# Fitting a nanobody to 4-carboxymuconolactone decarboxylase

The target, a bacterial 4-carboxymuconolactone decarboxylase: MNEKERHELGMQHRRAVLGDAWVDRATGNLNDFNREFQDLITRYAWGEIWSRPGLDRKTRSCMVLATCIALGRWEEFRLHVRGAFNNGLTQDEVKEVILQSAIYAGVPAANTAIHHAQAVISELNPPP

The starting nanobody: EVQLVESGGGLVQAGGSLRLSCVASGIKFSNSTNAWYRQPPGNERDWVATIVKKYTAAADSVKGRFTVSRDNAKNTLYLQMNSLEPEDTATYYCWDDNEQIWGQGTLVTVSS

Backbone model:
Amino acid sequence: MNEKERHELGMQHRRAVLGDAWVDRATGNLNDFNREFQDLITRYAWGEIWSRPGLDRKTRSCMVLATCIALGRWEEFRLHVRGAFNNGLTQDEVKEVILQSAIYAGVPAANTAIHHAQAVISELNPPP
Amino acid sequence: EVQLVESGGGLVQAGGSLRLSCVASGIKFSNSTNAWYRQPPGNERDWVATIVKKYTAAADSVKGRFTVSRDNAKNTLYLQMNSLEPEDTATYYCWDDNEQIWGQGTLVTVSS
């Protein structure tokens, strides 16, 4: 796979996980300062890592959510709660990720994650 | 038992067309990522095309000639191959991301 193909595949995975509206907005914000970084994200995160066969998209979403909780990356957490539903996680499965994270990342971080997840759930109204 | 079964391969003249099918049993494709790969004789397995939800991507060497699609009601992945070239000769494999499985492959031979 060449770098052009990696970017194309990456963009399709990015849209599938994050949604067209978010990707269109990010694309509309491209400029000379941020272009190379956005290309790196599209190729490396989406075209290389997310496109690997070794783990399915649901499992990868669980890992992202847990990592964001542990590091306190709340903007990315909210984005990836949306991504998790796009990847087929249910509300109950997102809850299980947060419960698991309480044991290994701590209860205060998990409590914050509950509030952020509830806000996203209220906005999207996904299946239970 | 979960399995993928490819079909539709065969011998075709250059410029011809084939439609490959991959039928899944024991699983549903509806929220999976699916792909076609091919292995030319004596070479490594190469990516051909991927479908993730409604989104598709294809290798540059097949873009415009090959189209990946999926029928969730029939639980079937398709590869429409047009304008076939001798370089397209390979065993074509179906992939499912949710189950992390390959099909057994179907041989496509393109004669000049």
């Amino acid at each position: 796979m060449n770098e052009k193909e990696r970017h194309e595949l990456g963009m399709q995975h990015r849209r599938a996980v994050l949604g067209d509206a978010w990707v269109d907005r990010a694309t509309g914000n491209l400029n000379d300062f941020n272009r190379e970084f956005q290309d790196l994200i599209t190729r490396y995160a989406w075209g290389e890592i997310w496109s690997r066969p070794g783990l399915d998209r649901k499992t990868r979403s669980c890992m992202v959510l847990a990592t964001c909780i542990a590091l306190g990356r709340w903007e990315e957490f909210r984005l990836h709660v949306r991504g998790a539903f796009n990847n087929g996680l249910t509300q109950d499965e997102v809850k299980e990720v947060i419960l698991q994270s309480a044991i290994y990342a701590g209860v205060p971080a998990a409590n914050t994650a509950i509030h952020h997840a509830q806000a996203v759930i209220s906005e999207l109204n996904p299946p239970p | 038992e979960v399995q993928l079964v490819e079909s539709g391969g065969g011998l075709v003249q250059a410029g011809g067309s084939l439609r490959l099918s991959c039928v899944a049993s024991g699983i549903k494709f509806s929220n999976s990522t699916n792909a076609w790969y091919r292995q030319p004789p004596g070479n490594e397995r190469d990516w051909v095309a991927t479908i993730v939800k409604k989104y598709t991507a294809a290798a540059d060497s097949v873009k415009g000639r090959f189209t990946v699609s999926r029928d969730n009601a029939k639980n079937t992945l398709y590869l429409q191959m047009n304008s076939l070239e001798p370089e397209d000769t390979a065993t074509y494999y179906c992939w499912d991301d949710n189950e992390q499985i390959w099909g057994q492959g179907t041989l496509v031979t393109v004669s000049s």

The target site includes a helix bearing E5, E8, L9, Q12, H13 and A16, and a nearby stretch from P53 to R57. The nanobody initially meets the helix with CDR2 and framework residues, and the other stretch mainly with CDR1 and CDR3. Numbering is sequential along each chain and follows no antibody scheme.

All structures here are computed, so every effect on binding is a prediction rather than a measurement. Each trial mutates the template, meaning the best design so far.

## CDR1 and CDR2 along the helix

Q: What does T33W/Y55E/A57V/A59R, spanning CDR1 and CDR2, do to the starting design?

A: The modelled interaction gets stronger, and this becomes the template. Where threonine hydrogen-bonds to target R57, the broad W33 ring lies against target H13, A16, V17 and R57. V57 adds contact with target Q12, while E55 gives up the tyrosine's packing. Burying more surface around W33 plausibly helps, but no mutation is isolated here.

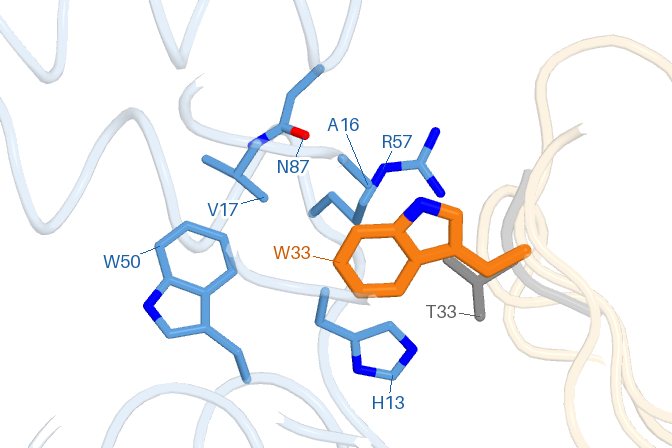
T33W near target H13, A16, V17 and R57, with the old side chain gray, the new one orange and target residues blue. In every panel, a dashed line is a polar contact in that particular model; the text counts only contacts that most of the models share.

Q: How does N31Q/T50S/V52A/N98S, touching all three CDRs, compare?

A: It scores far below the template. S50 trades packing on target L9 for hydrogen bonding to Q12, S98 loses the hydrogen bond to target R57, and binder W33 slips off target A16 and V17. The smaller side chains may leave the interface underfilled.

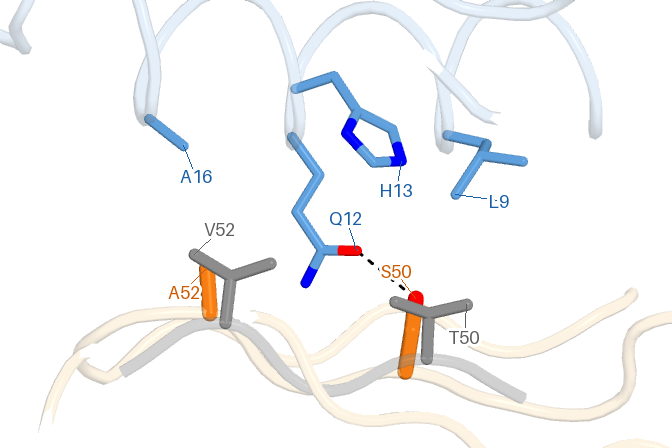
T50S/V52A beside target L9, Q12, H13 and A16.

Q: What about E55T/T56V/V57M/R59K, all within CDR2?

A: The calculation strongly disfavors it. M57 keeps valine's contacts with target E8 and L9 but loses Q12. Little else moves, so the contacts hardly explain the size of the drop.

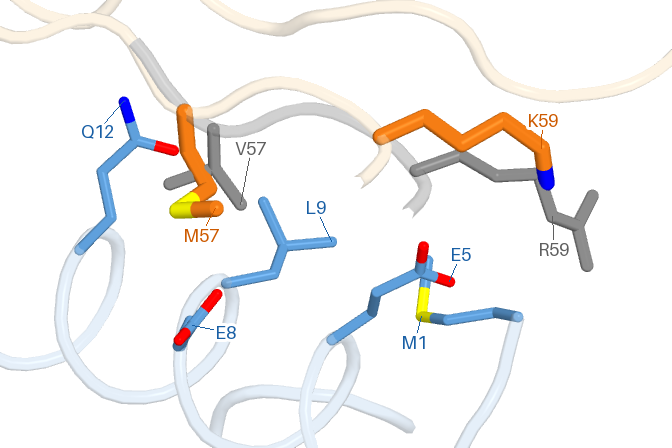
V57M/R59K with target E5, E8, L9 and Q12.

## Around target R57 and Q12

Q: Does N98Y in CDR3 help or hurt?

A: It is expected to hurt. Asparagine hydrogen-bonds to target R57, whereas tyrosine only grazes D56 and R57, apparently offering little in return.

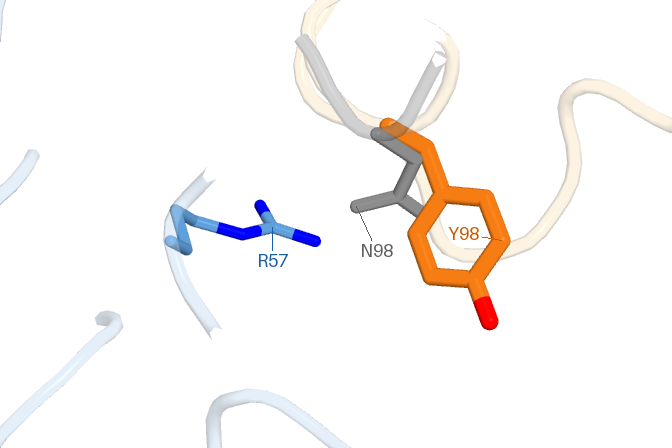
N98Y next to target R57.

Q: How does CDR2 respond to I51F/V57T/R59K?

A: The modelled interaction gets weaker. T57 replaces packing on target Q12 with a hydrogen bond, K59 forms a salt bridge with target E5, and position 51 remains marginal. New polar contacts may not repay the cost of shedding water.

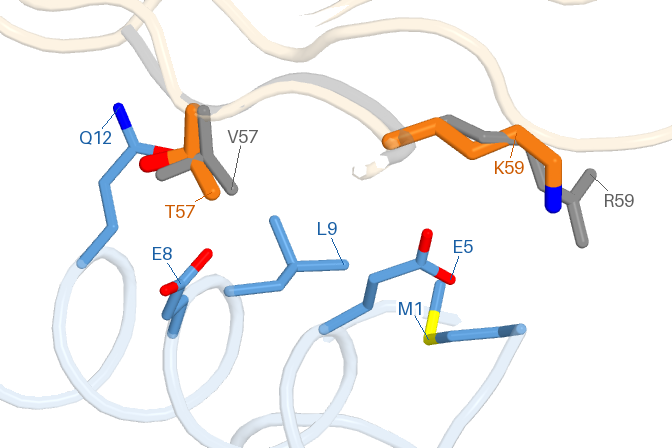
V57T/R59K facing target E5, E8, L9 and Q12.

Q: What follows from S32R/R59Q/D97L, one mutation in each CDR?

A: By the model, the design is far less likely to bind, and it cannot be placed reliably. Leucine cannot form D97's salt bridge with target R57, and R32 may bring a repelling charge near that arginine. Both explanations are inferences.

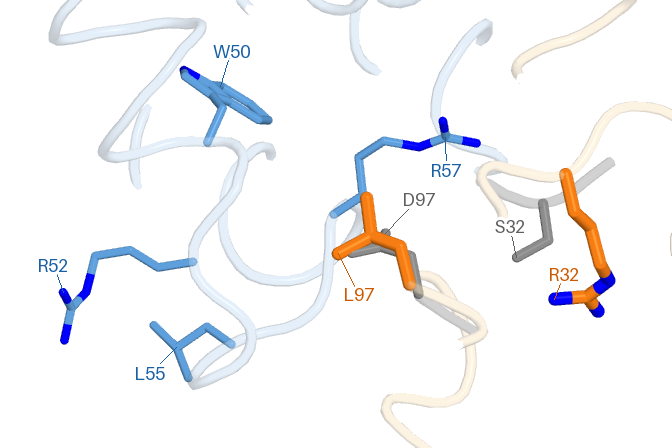
D97L/S32R around target W50, L55 and R57.

Q: And S32D/W33L/Q100S, in CDR1 and CDR3?

A: It scores far below the template. D32 gains a salt bridge to target R57, but L33 reaches only target Q12 and H13, giving up A16, V17 and R57. S100 stops packing against target G54 and L55. The lost packing probably outweighs the new charge pair.

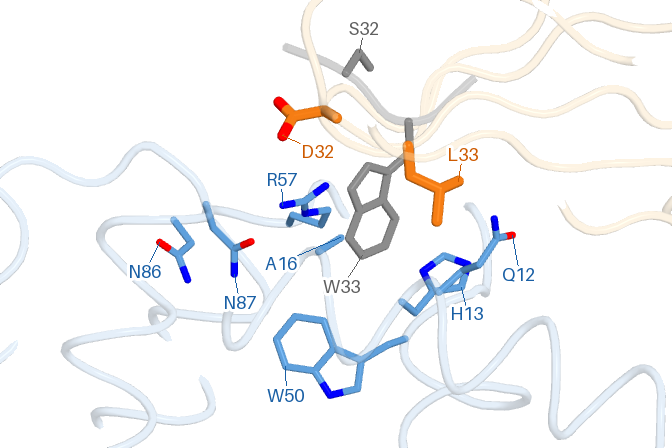
W33L/S32D near target Q12, H13, A16 and R57.

Q: What happens with W33Y alone, one aromatic ring for another?

A: The modelled interaction gets much weaker. Tyrosine hydrogen-bonds to target H13 and still meets R57, but leaves A16 and V17. Binder N98 also loses its bond to target R57. The smaller ring seems unable to span the patch.

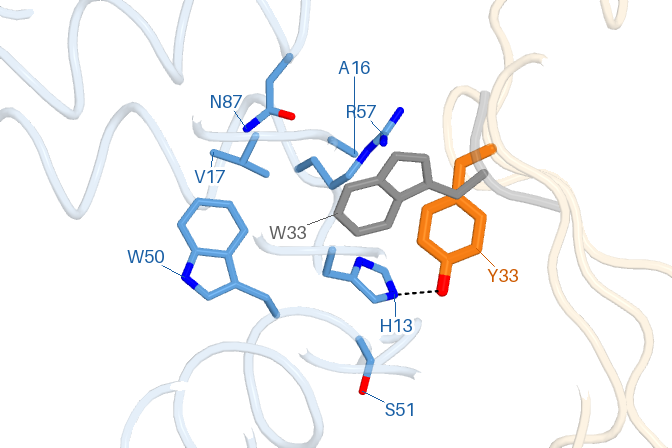
W33Y among target H13, A16, V17 and R57.

Q: What does the longer side chain of T50Q do in CDR2?

A: The calculation favors it, and it joins the template. Q50 keeps threonine's packing on target L9 and adds hydrogen bonds to Q12 and H13. Glutamine appears long enough to reach polar partners without sacrificing nonpolar contact.

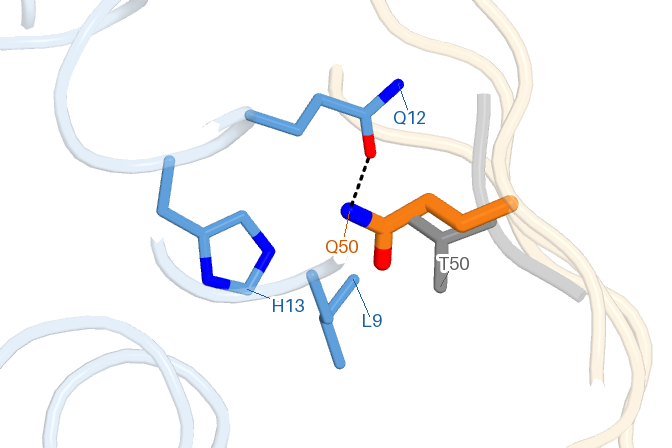
T50Q beside target L9, Q12 and H13.

## CDR1 and its surroundings

Q: Does K28R, which conserves the charge, make a difference?

A: The prediction is essentially unchanged, and the template keeps K28. Neither side chain makes lasting contact with the target.

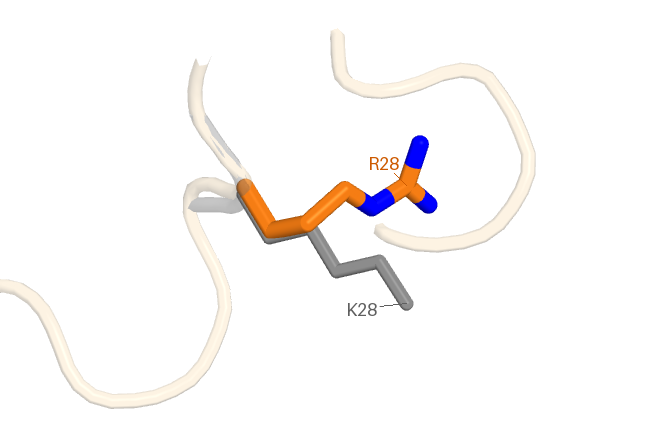
K28R, with no target residue near enough to draw.

Q: How does W33L fare on its own?

A: It is strongly disfavored by the calculation. Tryptophan's packing on target H13, A16, V17 and R57 gives way to an uncertain placement, suggesting that hydrophobicity alone is insufficient here.

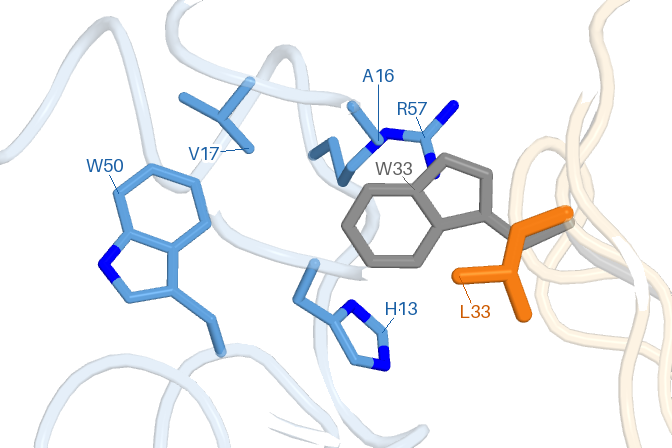
W33L with target H13, A16, V17 and R57.

Q: What of W33E/Q50T/N98S?

A: Binding becomes far less likely, by the model, and no dependable arrangement emerges. The mutations remove the large ring and the amides that bond to target Q12, H13 and R57. Glutamate probably suits the partly nonpolar patch poorly, though its share is unknown.

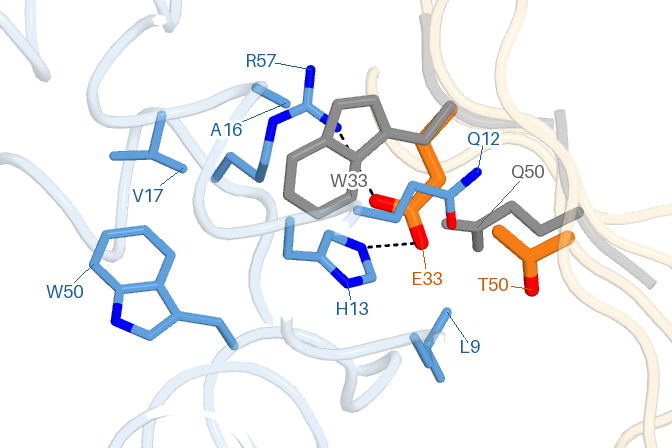
W33E/Q50T near target L9, Q12, H13, V17 and R57.

Q: What if W33H supplies a smaller, more polar ring?

A: It scores far below the template. Of tryptophan's target partners, histidine retains only R57, which again points to ring size.

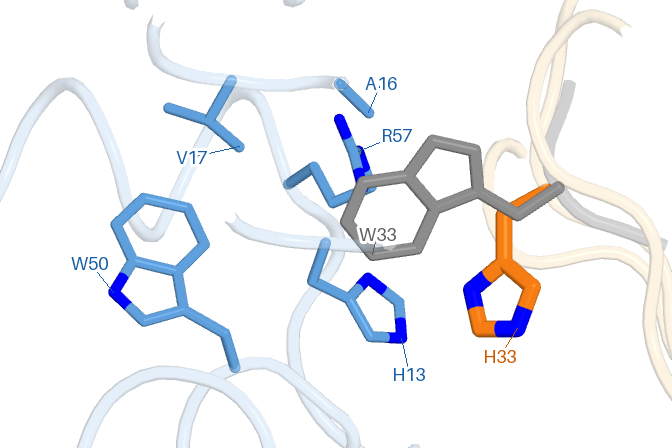
W33H alongside target H13, A16, V17 and R57.

## The CDRs across the helix and loop

Q: How does V52I/N98P/Q100N, in CDR2 and CDR3, turn out?

A: It scores above the template and replaces it. I52 extends valine's contact with target Q12 to A16. P98 exchanges a hydrogen bond for packing on target R57 and K58, and N100 bonds to the target backbone at P53 instead of G54 and L55. Binder D97 gains backbone hydrogen bonding with target R57. Proline may steady CDR3, but the credit belongs to the set.

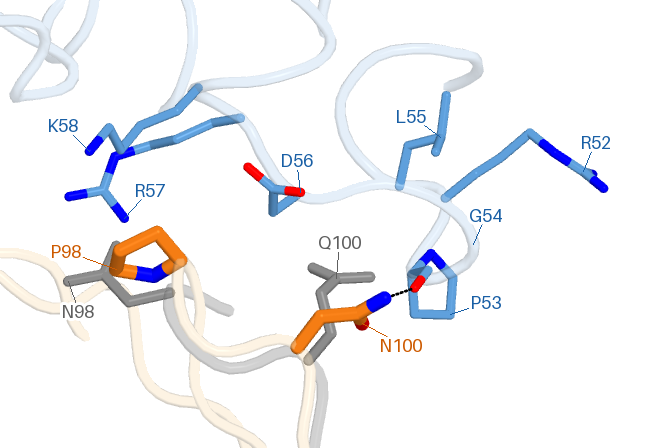
Q100N/N98P along the target stretch from R52 to K58.

Q: What does W33Y do on this new template?

A: It is expected to hurt. Tyrosine now reaches target A16 as well as H13 and R57, but still misses V17, and binder P98 loses contact with target K58.

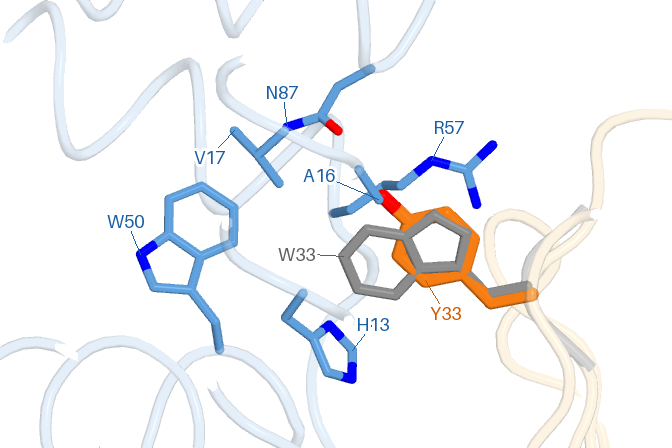
W33Y facing target H13, A16, V17 and R57.

Q: How does I52M, an exchange of hydrophobic residues in CDR2, compare?

A: The modelled interaction gets much weaker. Both residues rest against target Q12 and A16, so the contacts give no explanation. Methionine's greater flexibility is one possible cost.

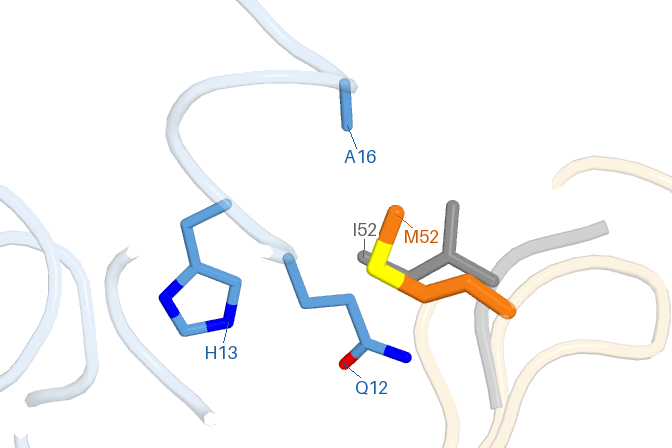
I52M beside target Q12, H13 and A16.

Q: What comes of S32W, placing another tryptophan in CDR1?

A: The calculation disfavors it heavily. Serine only brushes target R57, while W32 lies against R57, N86, N87 and G88. However, binder W33 leaves target A16 and V17, and binder N31 loses its backbone bond to target R57. The new ring seems to displace more valuable contacts.

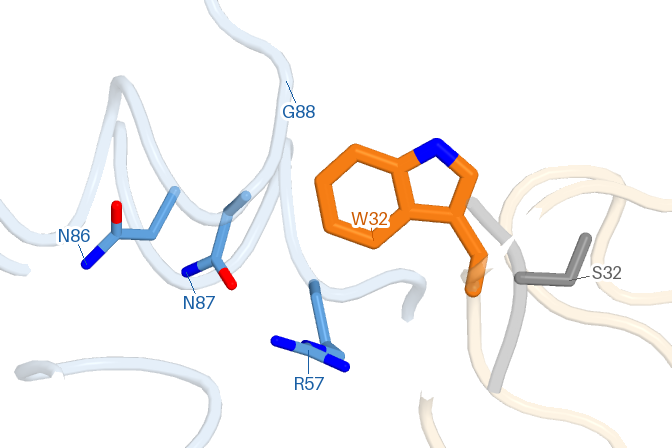
S32W with target R57, N86, N87 and G88.

Q: Where does W33Q/Q50T/R59A, across CDR1 and CDR2, land?

A: It scores far below the template. Q33 contacts only target H13, and T50 keeps target L9 but loses the bonds to Q12 and H13. A59 removes the salt bridge that R59 makes with target E5 in this template. Any of these losses may contribute.

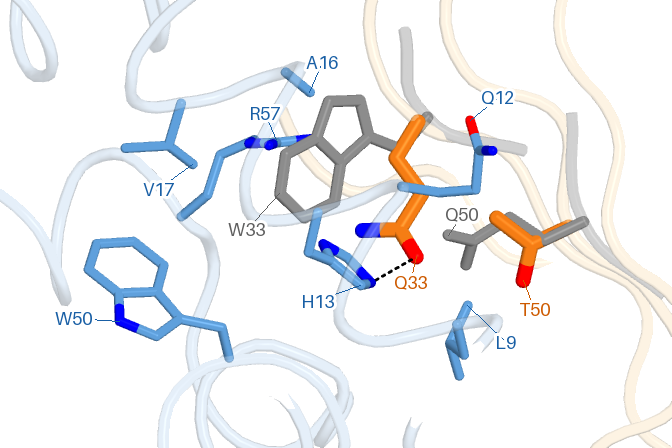
W33Q/Q50T among target L9, Q12, H13, A16 and R57.

## The whole interface

The best design carries T33W/T50Q/V52I/Y55E/A57V/A59R/N98P/Q100N. It scores far above the starting nanobody, and its interface is predicted with confidence.

Its sequence: EVQLVESGGGLVQAGGSLRLSCVASGIKFSNSWNAWYRQPPGNERDWVAQIIKKETVARDSVKGRFTVSRDNAKNTLYLQMNSLEPEDTATYYCWDDPENIWGQGTLVTVSS

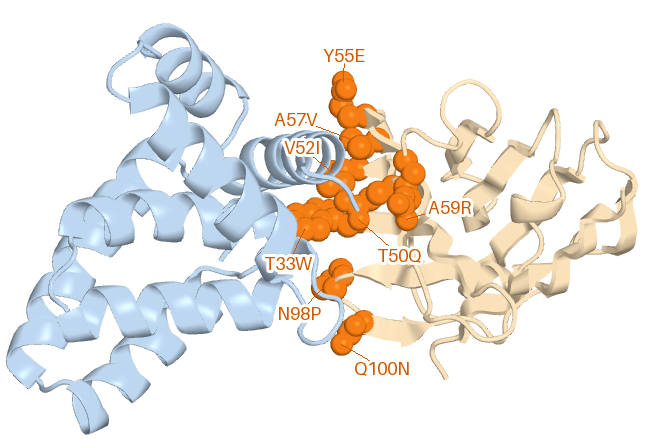
The final complex, with the target pale blue, the binder pale orange and side chains changed from the start as orange spheres.

Against the target helix, the predictions favor tryptophan at binder position 33, spanning target H13, A16 and V17 and reaching across to R57. They also favor glutamine at position 50, which packs against target L9 while hydrogen-bonding to Q12 and H13. Single mutations support both choices, as well as isoleucine over methionine at position 52. Binder V57 covers target E8, L9 and Q12, and binder R59 and K63 pair with target E5 and E8, though their individual contributions are untested.

At the target loop, the favored design holds target R57 through the acidic side chain of binder D97, the ring of P98 and the backbone of N31. Binder W95, N100 and W102 gather around target P53.

The predictions argue against smaller residues at binder position 33, tryptophan at 32 and tyrosine at 98. New contacts appear most useful when they leave the packing of binder W33 intact.